Designing a minibinder against bacterial (d)CMP kinase

A phenylalanine sits on a strand of the target, bacterial (d)CMP kinase, beside helices that mix nonpolar side chains with charged ones. Facing this site is a 76-residue helical minibinder. Nothing here comes from an experiment: every structure and every effect on binding is a model's prediction.

Target sequence: MRYTKITISGKICTGKTTLFKGLQKKLKWPAFMTGQLFRDYVKEHGLNLEGAEEQNEKLTKEVDYKVRDMLHGSGNLIVDGWMSGLSANKLTDILKILLVGKDDIRYKRFAKREKISLTEAKKRVEERQNSWFTKIKKIYKISSSEFVDKKNYTLVIDTSYITTQAVLKKVLEAMK

Starting binder: MTRVSRLAKKLARQMKRQVRKEGPTTLPAFRDVAMRVFERFAAKYPDVTMDDMNLILFMAYVIASDFWYELQRRAQ

Computed backbone of the complex, before any changes:
Amino acid sequence: MRYTKITISGKICTGKTTLFKGLQKKLKWPAFMTGQLFRDYVKEHGLNLEGAEEQNEKLTKEVDYKVRDMLHGSGNLIVDGWMSGLSANKLTDILKILLVGKDDIRYKRFAKREKISLTEAKKRVEERQNSWFTKIKKIYKISSSEFVDKKNYTLVIDTSYITTQAVLKKVLEAMK
Amino acid sequence: MTRVSRLAKKLARQMKRQVRKEGPTTLPAFRDVAMRVFERFAAKYPDVTMDDMNLILFMAYVIASDFWYELQRRAQ
Repeated sequence: MRYTKITISGKICTGKTTLFKGLQKKLKWPAFMTGQLFRDYVKEHGLNLEGAEEQNEKLTKEVDYKVRDMLHGSGNLIVDGWMSGLSANKLTDILKILLVGKDDIRYKRFAKREKISLTEAKKRVEERQNSWFTKIKKIYKISSSEFVDKKNYTLVIDTSYITTQAVLKKVLEAMK
Repeated sequence: MTRVSRLAKKLARQMKRQVRKEGPTTLPAFRDVAMRVFERFAAKYPDVTMDDMNLILFMAYVIASDFWYELQRRAQ
């Protein structure tokens, strides 16, 4: 294969989780969704970060930097997360994927998934996305434009009008 | 202590032992050692789910990488 590692980035409801799980099942590589990894790590260590913003930011950095270290190593890895795409910058053995999608389609997907109105879905999607970018700008001084800049990625897939199976197929072909 | 935490500590000890034996001096070399140990470790636990094994890997990697960085610092 041309690549030993894969990173998956994208806005909410571009299909990242479905692609991640499909690749994990097909390739059987070690695989992390960094948001879930952080939550599981906190839980396994019995940590309570409520009201401890500085400790939360420090642990966020630790998790992100360890994932970055793994991306720079040998072997196979799949990582879903915004920081993983940027952390893999200049690495040529990593397929860096950006999933994009039309905003109205992303809002409709969220509304259907959460069983809420389209208006409420738009509000929640934008609040979550902006909250994450605000946190990351505070921690790393990286603007949101860096994360969505297509130049930072090896493969950009618009998922608005294709099936999740077609997205997986595109990625597997790019791996060859 | 959960099984995940127990296995992560066990894996970390195996990673540390192999790191001492092979003496990697670069981050890529350390990560190669750690991942080879993980591959052998995971083969011994076919009953552990993929998700749990990935969490075990990450937890062990944090421990082993901190250990490896300390060895590099002391060698300077």

The binder's third helix supplies most of the starting interface, with its Asn54, Leu57 and Phe58 gathered around that phenylalanine, target Phe32. The first helix meets target Glu44, and the second lies near target Asp69 and Gly73.

The first candidate combines S5I, M50Q and M59T, which are predicted to hurt binding severely. In the starting binder, Ser5 hydrogen-bonds to target Glu44, Met50 rests against target Gln24, and Met59 lies across target Tyr41 and Glu44. Isoleucine lacks serine's hydroxyl and threonine lacks methionine's reach. Either loss could matter, but the model cannot place this candidate reliably, and it is dropped.

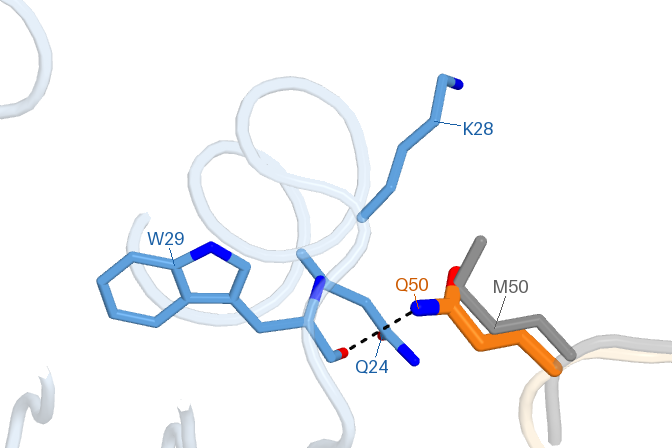
M50Q is shown near target Gln24, Lys28 and Trp29, with the old side chain gray, the new one orange and target residues blue. Only one of the repeated predictions is pictured each time, with dashes for its possible hydrogen bonds; the text goes by what most predictions agree on, which may be fewer bonds.

With V4L and Y61G, the binder's modelled hold on the target loosens greatly. Binder Val4 originally touches target Glu44, and Tyr61, on the third helix, covers target Met70. No dependable complex emerges. Glycine removes the ring and tends to destabilize helices, a plausible cause, though the leucine may contribute.

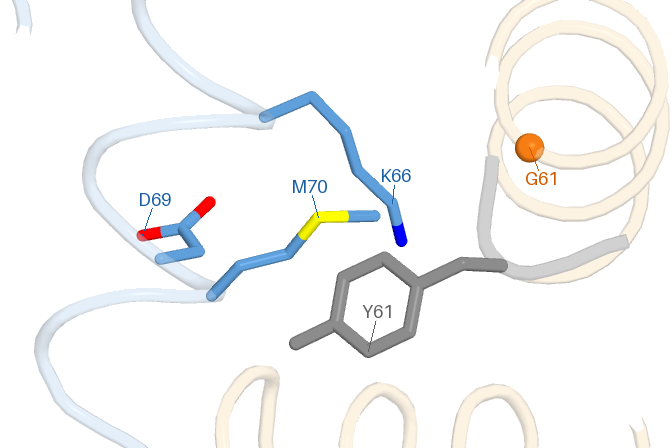
Y61G is shown with target Lys66, Asp69 and Met70.

Consider R31D with M59I, which the model expects to worsen binding sharply. Arg31, on the binder's second helix, starts against target Met70 and Gly73. The new contacts are uncertain, but aspartate could be repelled by target Asp69, and branched isoleucine may fit target Tyr41 less well than flexible methionine.

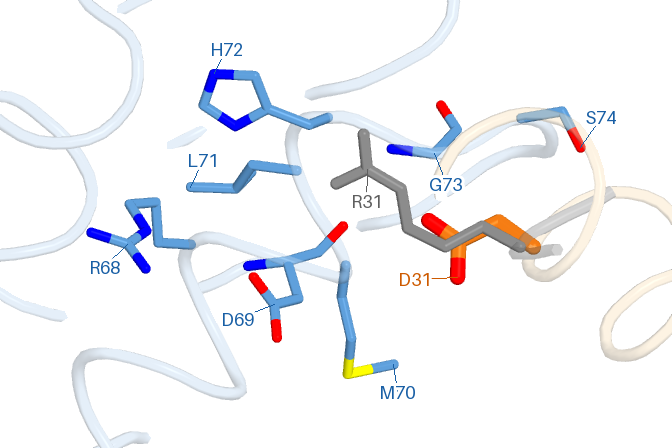
R31D is shown beside the target stretch from Arg68 to Ser74.

As long as V62D and Y69F are included, the binder is predicted to fall far short of the starting design. Binder Val62 leans on target Lys66, and binder Tyr69 hydrogen-bonds to target Asp69. Phenylalanine cannot make that bond, and aspartate, although opposite in charge to lysine, may be a poor partner for its hydrocarbon stem. Without a trustworthy bound structure, both explanations are tentative.

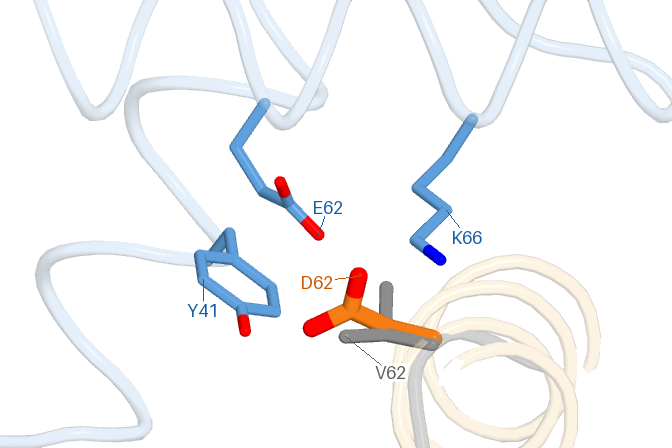
V62D, laid onto the earlier design's pose, is shown with target Tyr41, Glu62 and Lys66.

The sequence containing L27K and F58M is computed to bind much more loosely. Binder Leu27 contacts target Asp69, while binder Phe58 nestles among target Phe32, Leu37, Tyr41, Val63 and Lys66. The candidate finds no clear position. Methionine is nonpolar too, but probably fills this pocket less well than a broad, rigid ring.

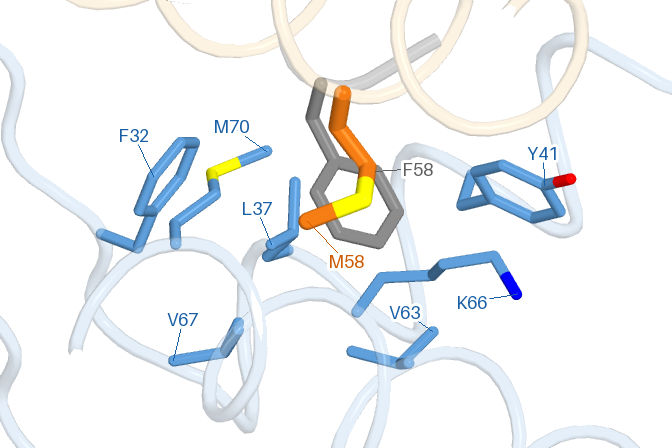
F58M is shown among target Phe32, Leu37, Tyr41, Val63 and Lys66.

From what the model says, S5I with D66K likely diminishes binding greatly. Binder Asp66 forms a salt bridge with target Lys66 but sits near the like charge of target Glu62; the new lysine pairs with Glu62 instead. Meanwhile, binder Ile5 only rests against target Glu44, where serine made a hydrogen bond, and Glu44 also loses its bond to binder Thr2 and its contact with binder Val4. Exchanging salt bridges apparently does not cover those losses, so the starting design remains the best so far.

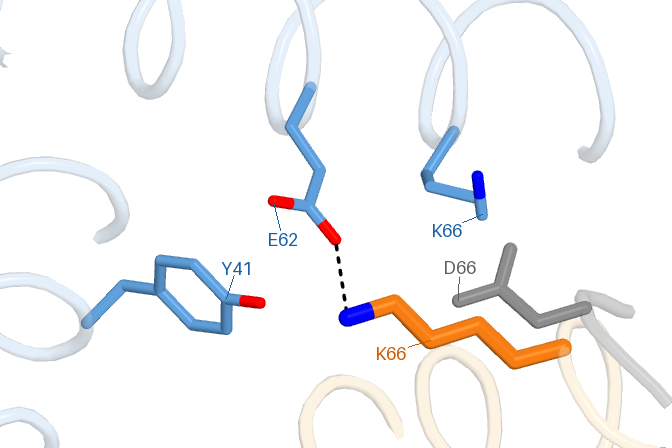
D66K is shown with target Tyr41, Glu62 and Lys66.

Binding is next evaluated for T2S and P28R, which help in the prediction. Binder Ser2, in the opening loop, keeps threonine's hydrogen bond to target Glu44 while giving up its packing there. On the second helix, binder Pro28 only grazes target His72, and arginine extends that light touch to Gly73 and Ser74. These contacts hardly explain the gain, though replacing proline may benefit the helix. Both mutations are carried forward.

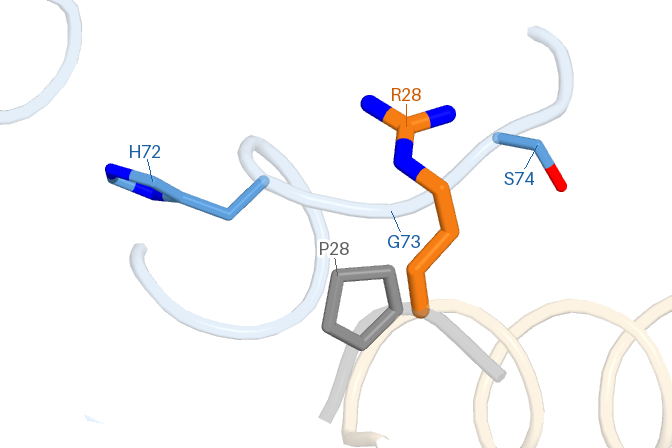
P28R is shown with target His72, Gly73 and Ser74.

With V4H, F58V and M59Q, the predicted grip becomes far weaker than that of the best design so far. In that design, binder Phe58 also reaches target Val67, binder Met59 also reaches target His45, and binder Val4 still meets target Glu44. The candidate's placement is unresolved. Valine probably leaves the pocket underfilled, while the other mutations make packing side chains more polar.

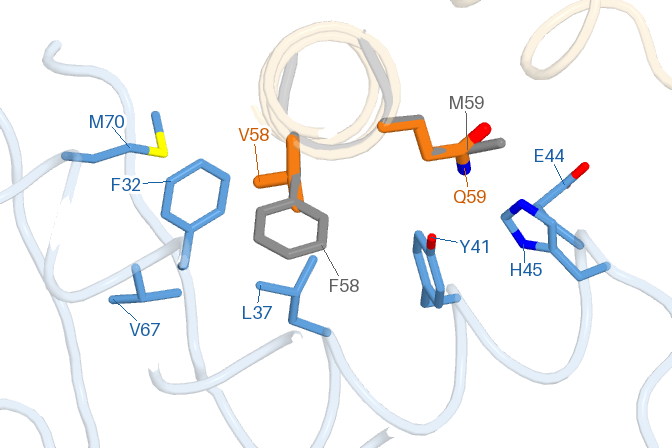
F58V and M59Q, laid onto the earlier design's pose, are shown with target Phe32, Tyr41, Glu44 and His45.

Consider L55R and S65Q, which together worsen computed binding by a wide margin. On the binder's third helix, Leu55 lies against target Asp40 and Ser65 hydrogen-bonds to target Lys66. Arginine looks like a natural partner for aspartate, yet no convincing complex results. The longer side chains may not fit where the helix lies close to the target.

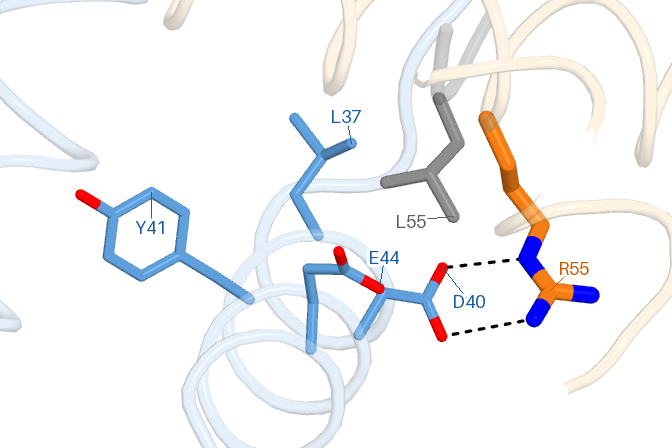
L55R is shown with target Leu37, Asp40, Tyr41 and Glu44.

As long as it carries R31W, F38L and L55E, the binder is expected to trail the best design so far badly. In that design, binder Arg31 hydrogen-bonds to the backbone of target Asp69 and His72, and binder Phe38 brushes target Pro30. The new arrangement is uncertain, but bulky tryptophan is unlikely to reproduce those bonds, and glutamate would bring a like charge beside target Asp40.

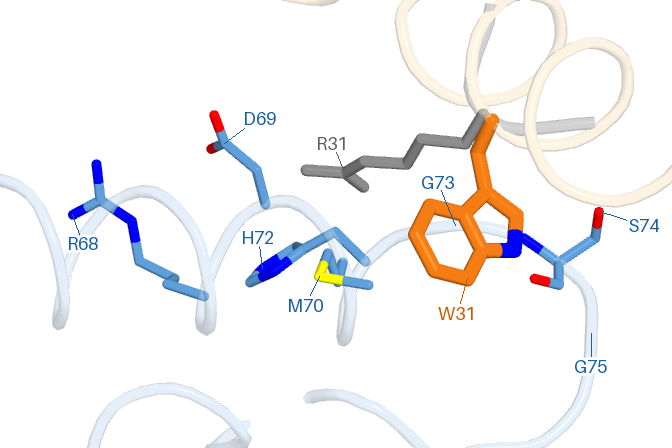
R31W, laid onto the earlier design's pose, is shown with target Asp69, His72 and Gly73.

The sequence containing F38M and Y61V is predicted to hold the target far more loosely, with no settled binding position. Binder Phe38 has only its glancing contact with target Pro30, whereas binder Tyr61 spans target Asp69 and Met70. Exchanging that ring for a short, branched side chain seems the likelier cause, although the pair is not separated.

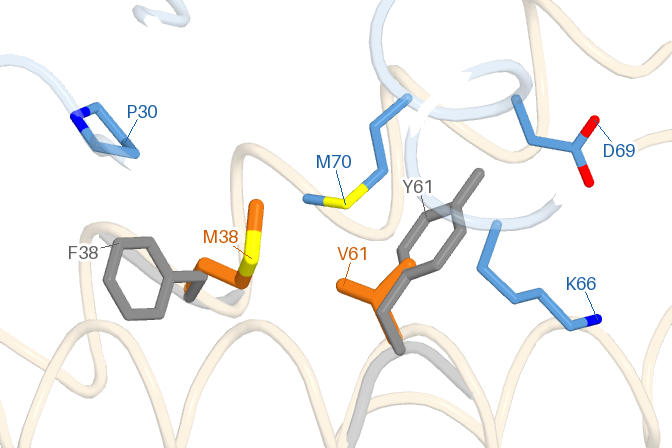
Y61V and F38M, laid onto the earlier design's pose, are shown with target Pro30, Lys66, Asp69 and Met70.

According to the model, S5F with L55P likely weakens binding drastically. Phenylalanine cannot keep binder Ser5's hydrogen bond to target Glu44. Proline replaces the leucine facing target Asp40 and, lacking a backbone amide hydrogen, may kink the third helix. There is no reliable structure to confirm this.

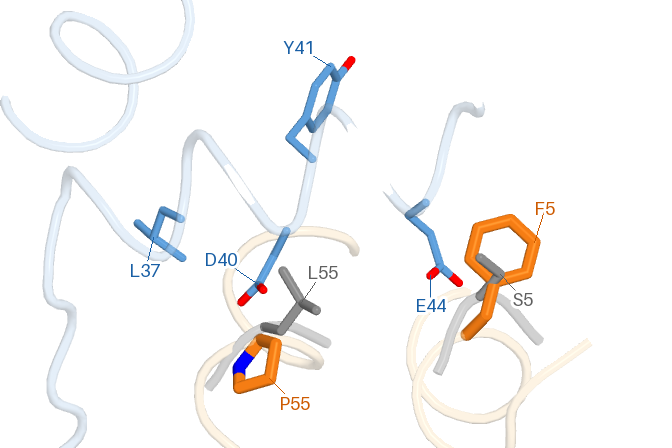
L55P and S5F are shown with target Leu37, Asp40, Tyr41 and Glu44.

Evaluated together, F58N and Y61F hurt predicted binding severely. Asparagine offers a small polar amide to the largely nonpolar pocket around target Phe32, while phenylalanine keeps a ring for target Met70 and sheds only a hydroxyl. The model cannot seat this candidate with confidence, and chemistry points more toward the asparagine.

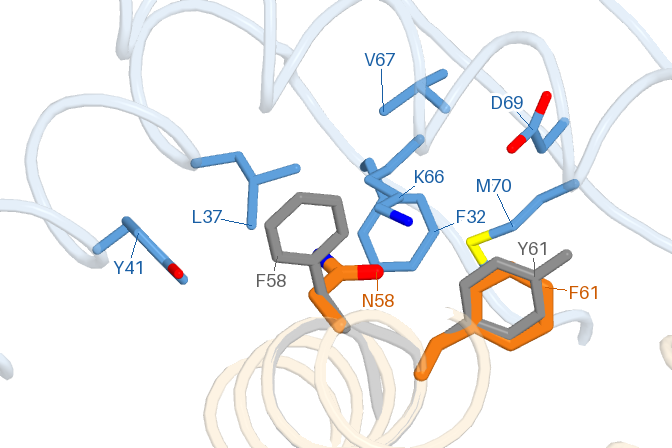
F58N and Y61F, laid onto the earlier design's pose, are shown with target Phe32, Leu37, Tyr41 and Met70.

With R31A, E39Y and M50E, the binder's modelled hold tightens greatly. Binder Ala31 gives up arginine's backbone bonds and touches only target Gly73. Binder Tyr39 settles against target Pro30, where glutamate had no steady contact; aromatic rings often pack well on proline. Binder Glu50 trades methionine's packing on target Gln24 for a faint touch of Gln24 and Lys28.

Elsewhere, binder Arg28 now lies against target Gly73 and bonds to its backbone, though it also nears the like charge of target Lys5. Binder Asp32 loses a hydrogen bond to target Ser74, and binder Phe58 loses touch with target Val67. The tyrosine and the repositioned arginine may outweigh these costs, but no single mutation can claim the gain. All three are carried forward.

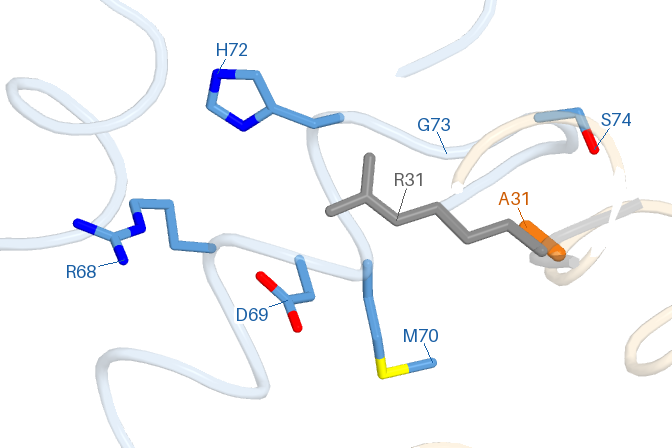
R31A is shown with target Asp69, Met70, His72 and Gly73.

Consider F58K with Y61L, which is expected to make binding far worse and yields no credible complex. Lysine would put a charge into the pocket beside target Phe32, and leucine offers target Met70 less surface than tyrosine does. Losing both rings probably strips away much of the central packing.

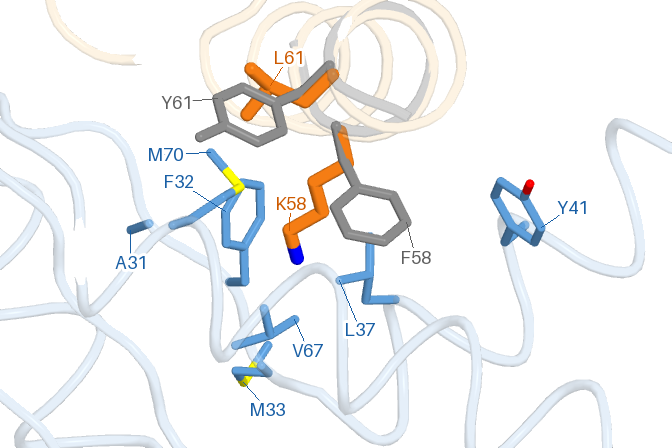
F58K and Y61L, laid onto the earlier design's pose, are shown with target Phe32, Leu37, Tyr41 and Met70.

As long as V4M and E50H are included, the binder is predicted to underperform the best design so far. Binder Met4 contacts target Glu44 as valine does. Binder His50 still skims target Gln24 but no longer reaches Lys28. A weak attraction between glutamate and that lysine may be lost, though such small contact changes explain little. Neither mutation is kept.

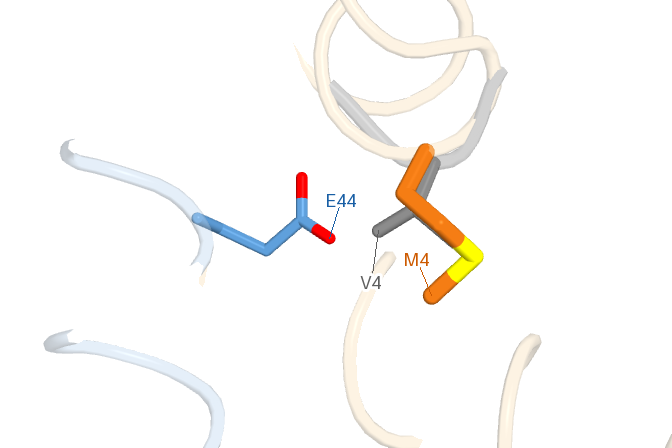
V4M is shown with target Glu44.

The sequence containing A31N and D32R is computed to bind more tightly. Where alanine only touches target Gly73, binder Asn31 hydrogen-bonds to the backbone of target Asp69 and His72, recovering the earlier arginine's partners with a compact, neutral side chain. Binder Arg32 just grazes target Ser74, losing the backbone hydrogen bond present with aspartate. Binder Tyr61 regains contact with target Asp69, while binder Arg28 escapes target Lys5 but loses its bond to Gly73 and a salt bridge with target Asp93. The asparagine's bonds may tip this mixed balance, and both mutations are kept.

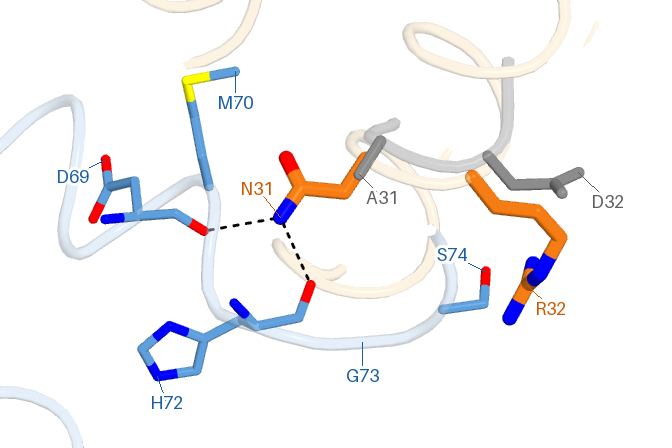
A31N and D32R are shown with target Asp69, His72, Gly73 and Ser74.

The best design overall carries T2S, P28R, R31N, D32R, E39Y and M50E. It is predicted to bind far better than the starting binder, and its interface is modelled with confidence.

Final binder: MSRVSRLAKKLARQMKRQVRKEGPTTLRAFNRVAMRVFYRFAAKYPDVTEDDMNLILFMAYVIASDFWYELQRRAQ

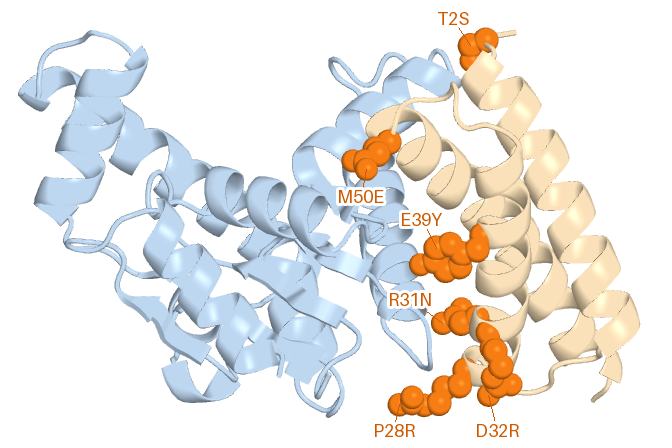
The whole final complex is shown with the target pale blue, the binder pale orange and side chains that differ from the start as orange spheres.

The predictions favor a third helix with a nonpolar center: an aromatic Phe58 in the pocket formed by target Phe32, Leu37 and Tyr41, with binder Leu57 and Tyr61 against target Met70 and binder Leu55, Met59 and Val62 packed alongside. Polar residues surround this center. Binder Asn54 bonds to the backbone of target Ala31, binder Ser65 and Asp66 engage target Lys66, binder Tyr69 bonds to target Asp69, and small hydroxyl side chains at binder positions 2 and 5 hold target Glu44.

The predicted gains come from grouped mutations at the rim, including a tyrosine at binder position 39 for target Pro30, an arginine at 28 and a compact side chain at 31 by the target loop around His72, and a glutamate at 50. The predictions disfavor candidates that shrink or charge the central aromatics, remove the hydroxyl at position 5, put proline in the third helix, or replace its packing residues with charges, even when an opposite charge lies nearby. Because every mutation is tried in company, each preference remains an inference.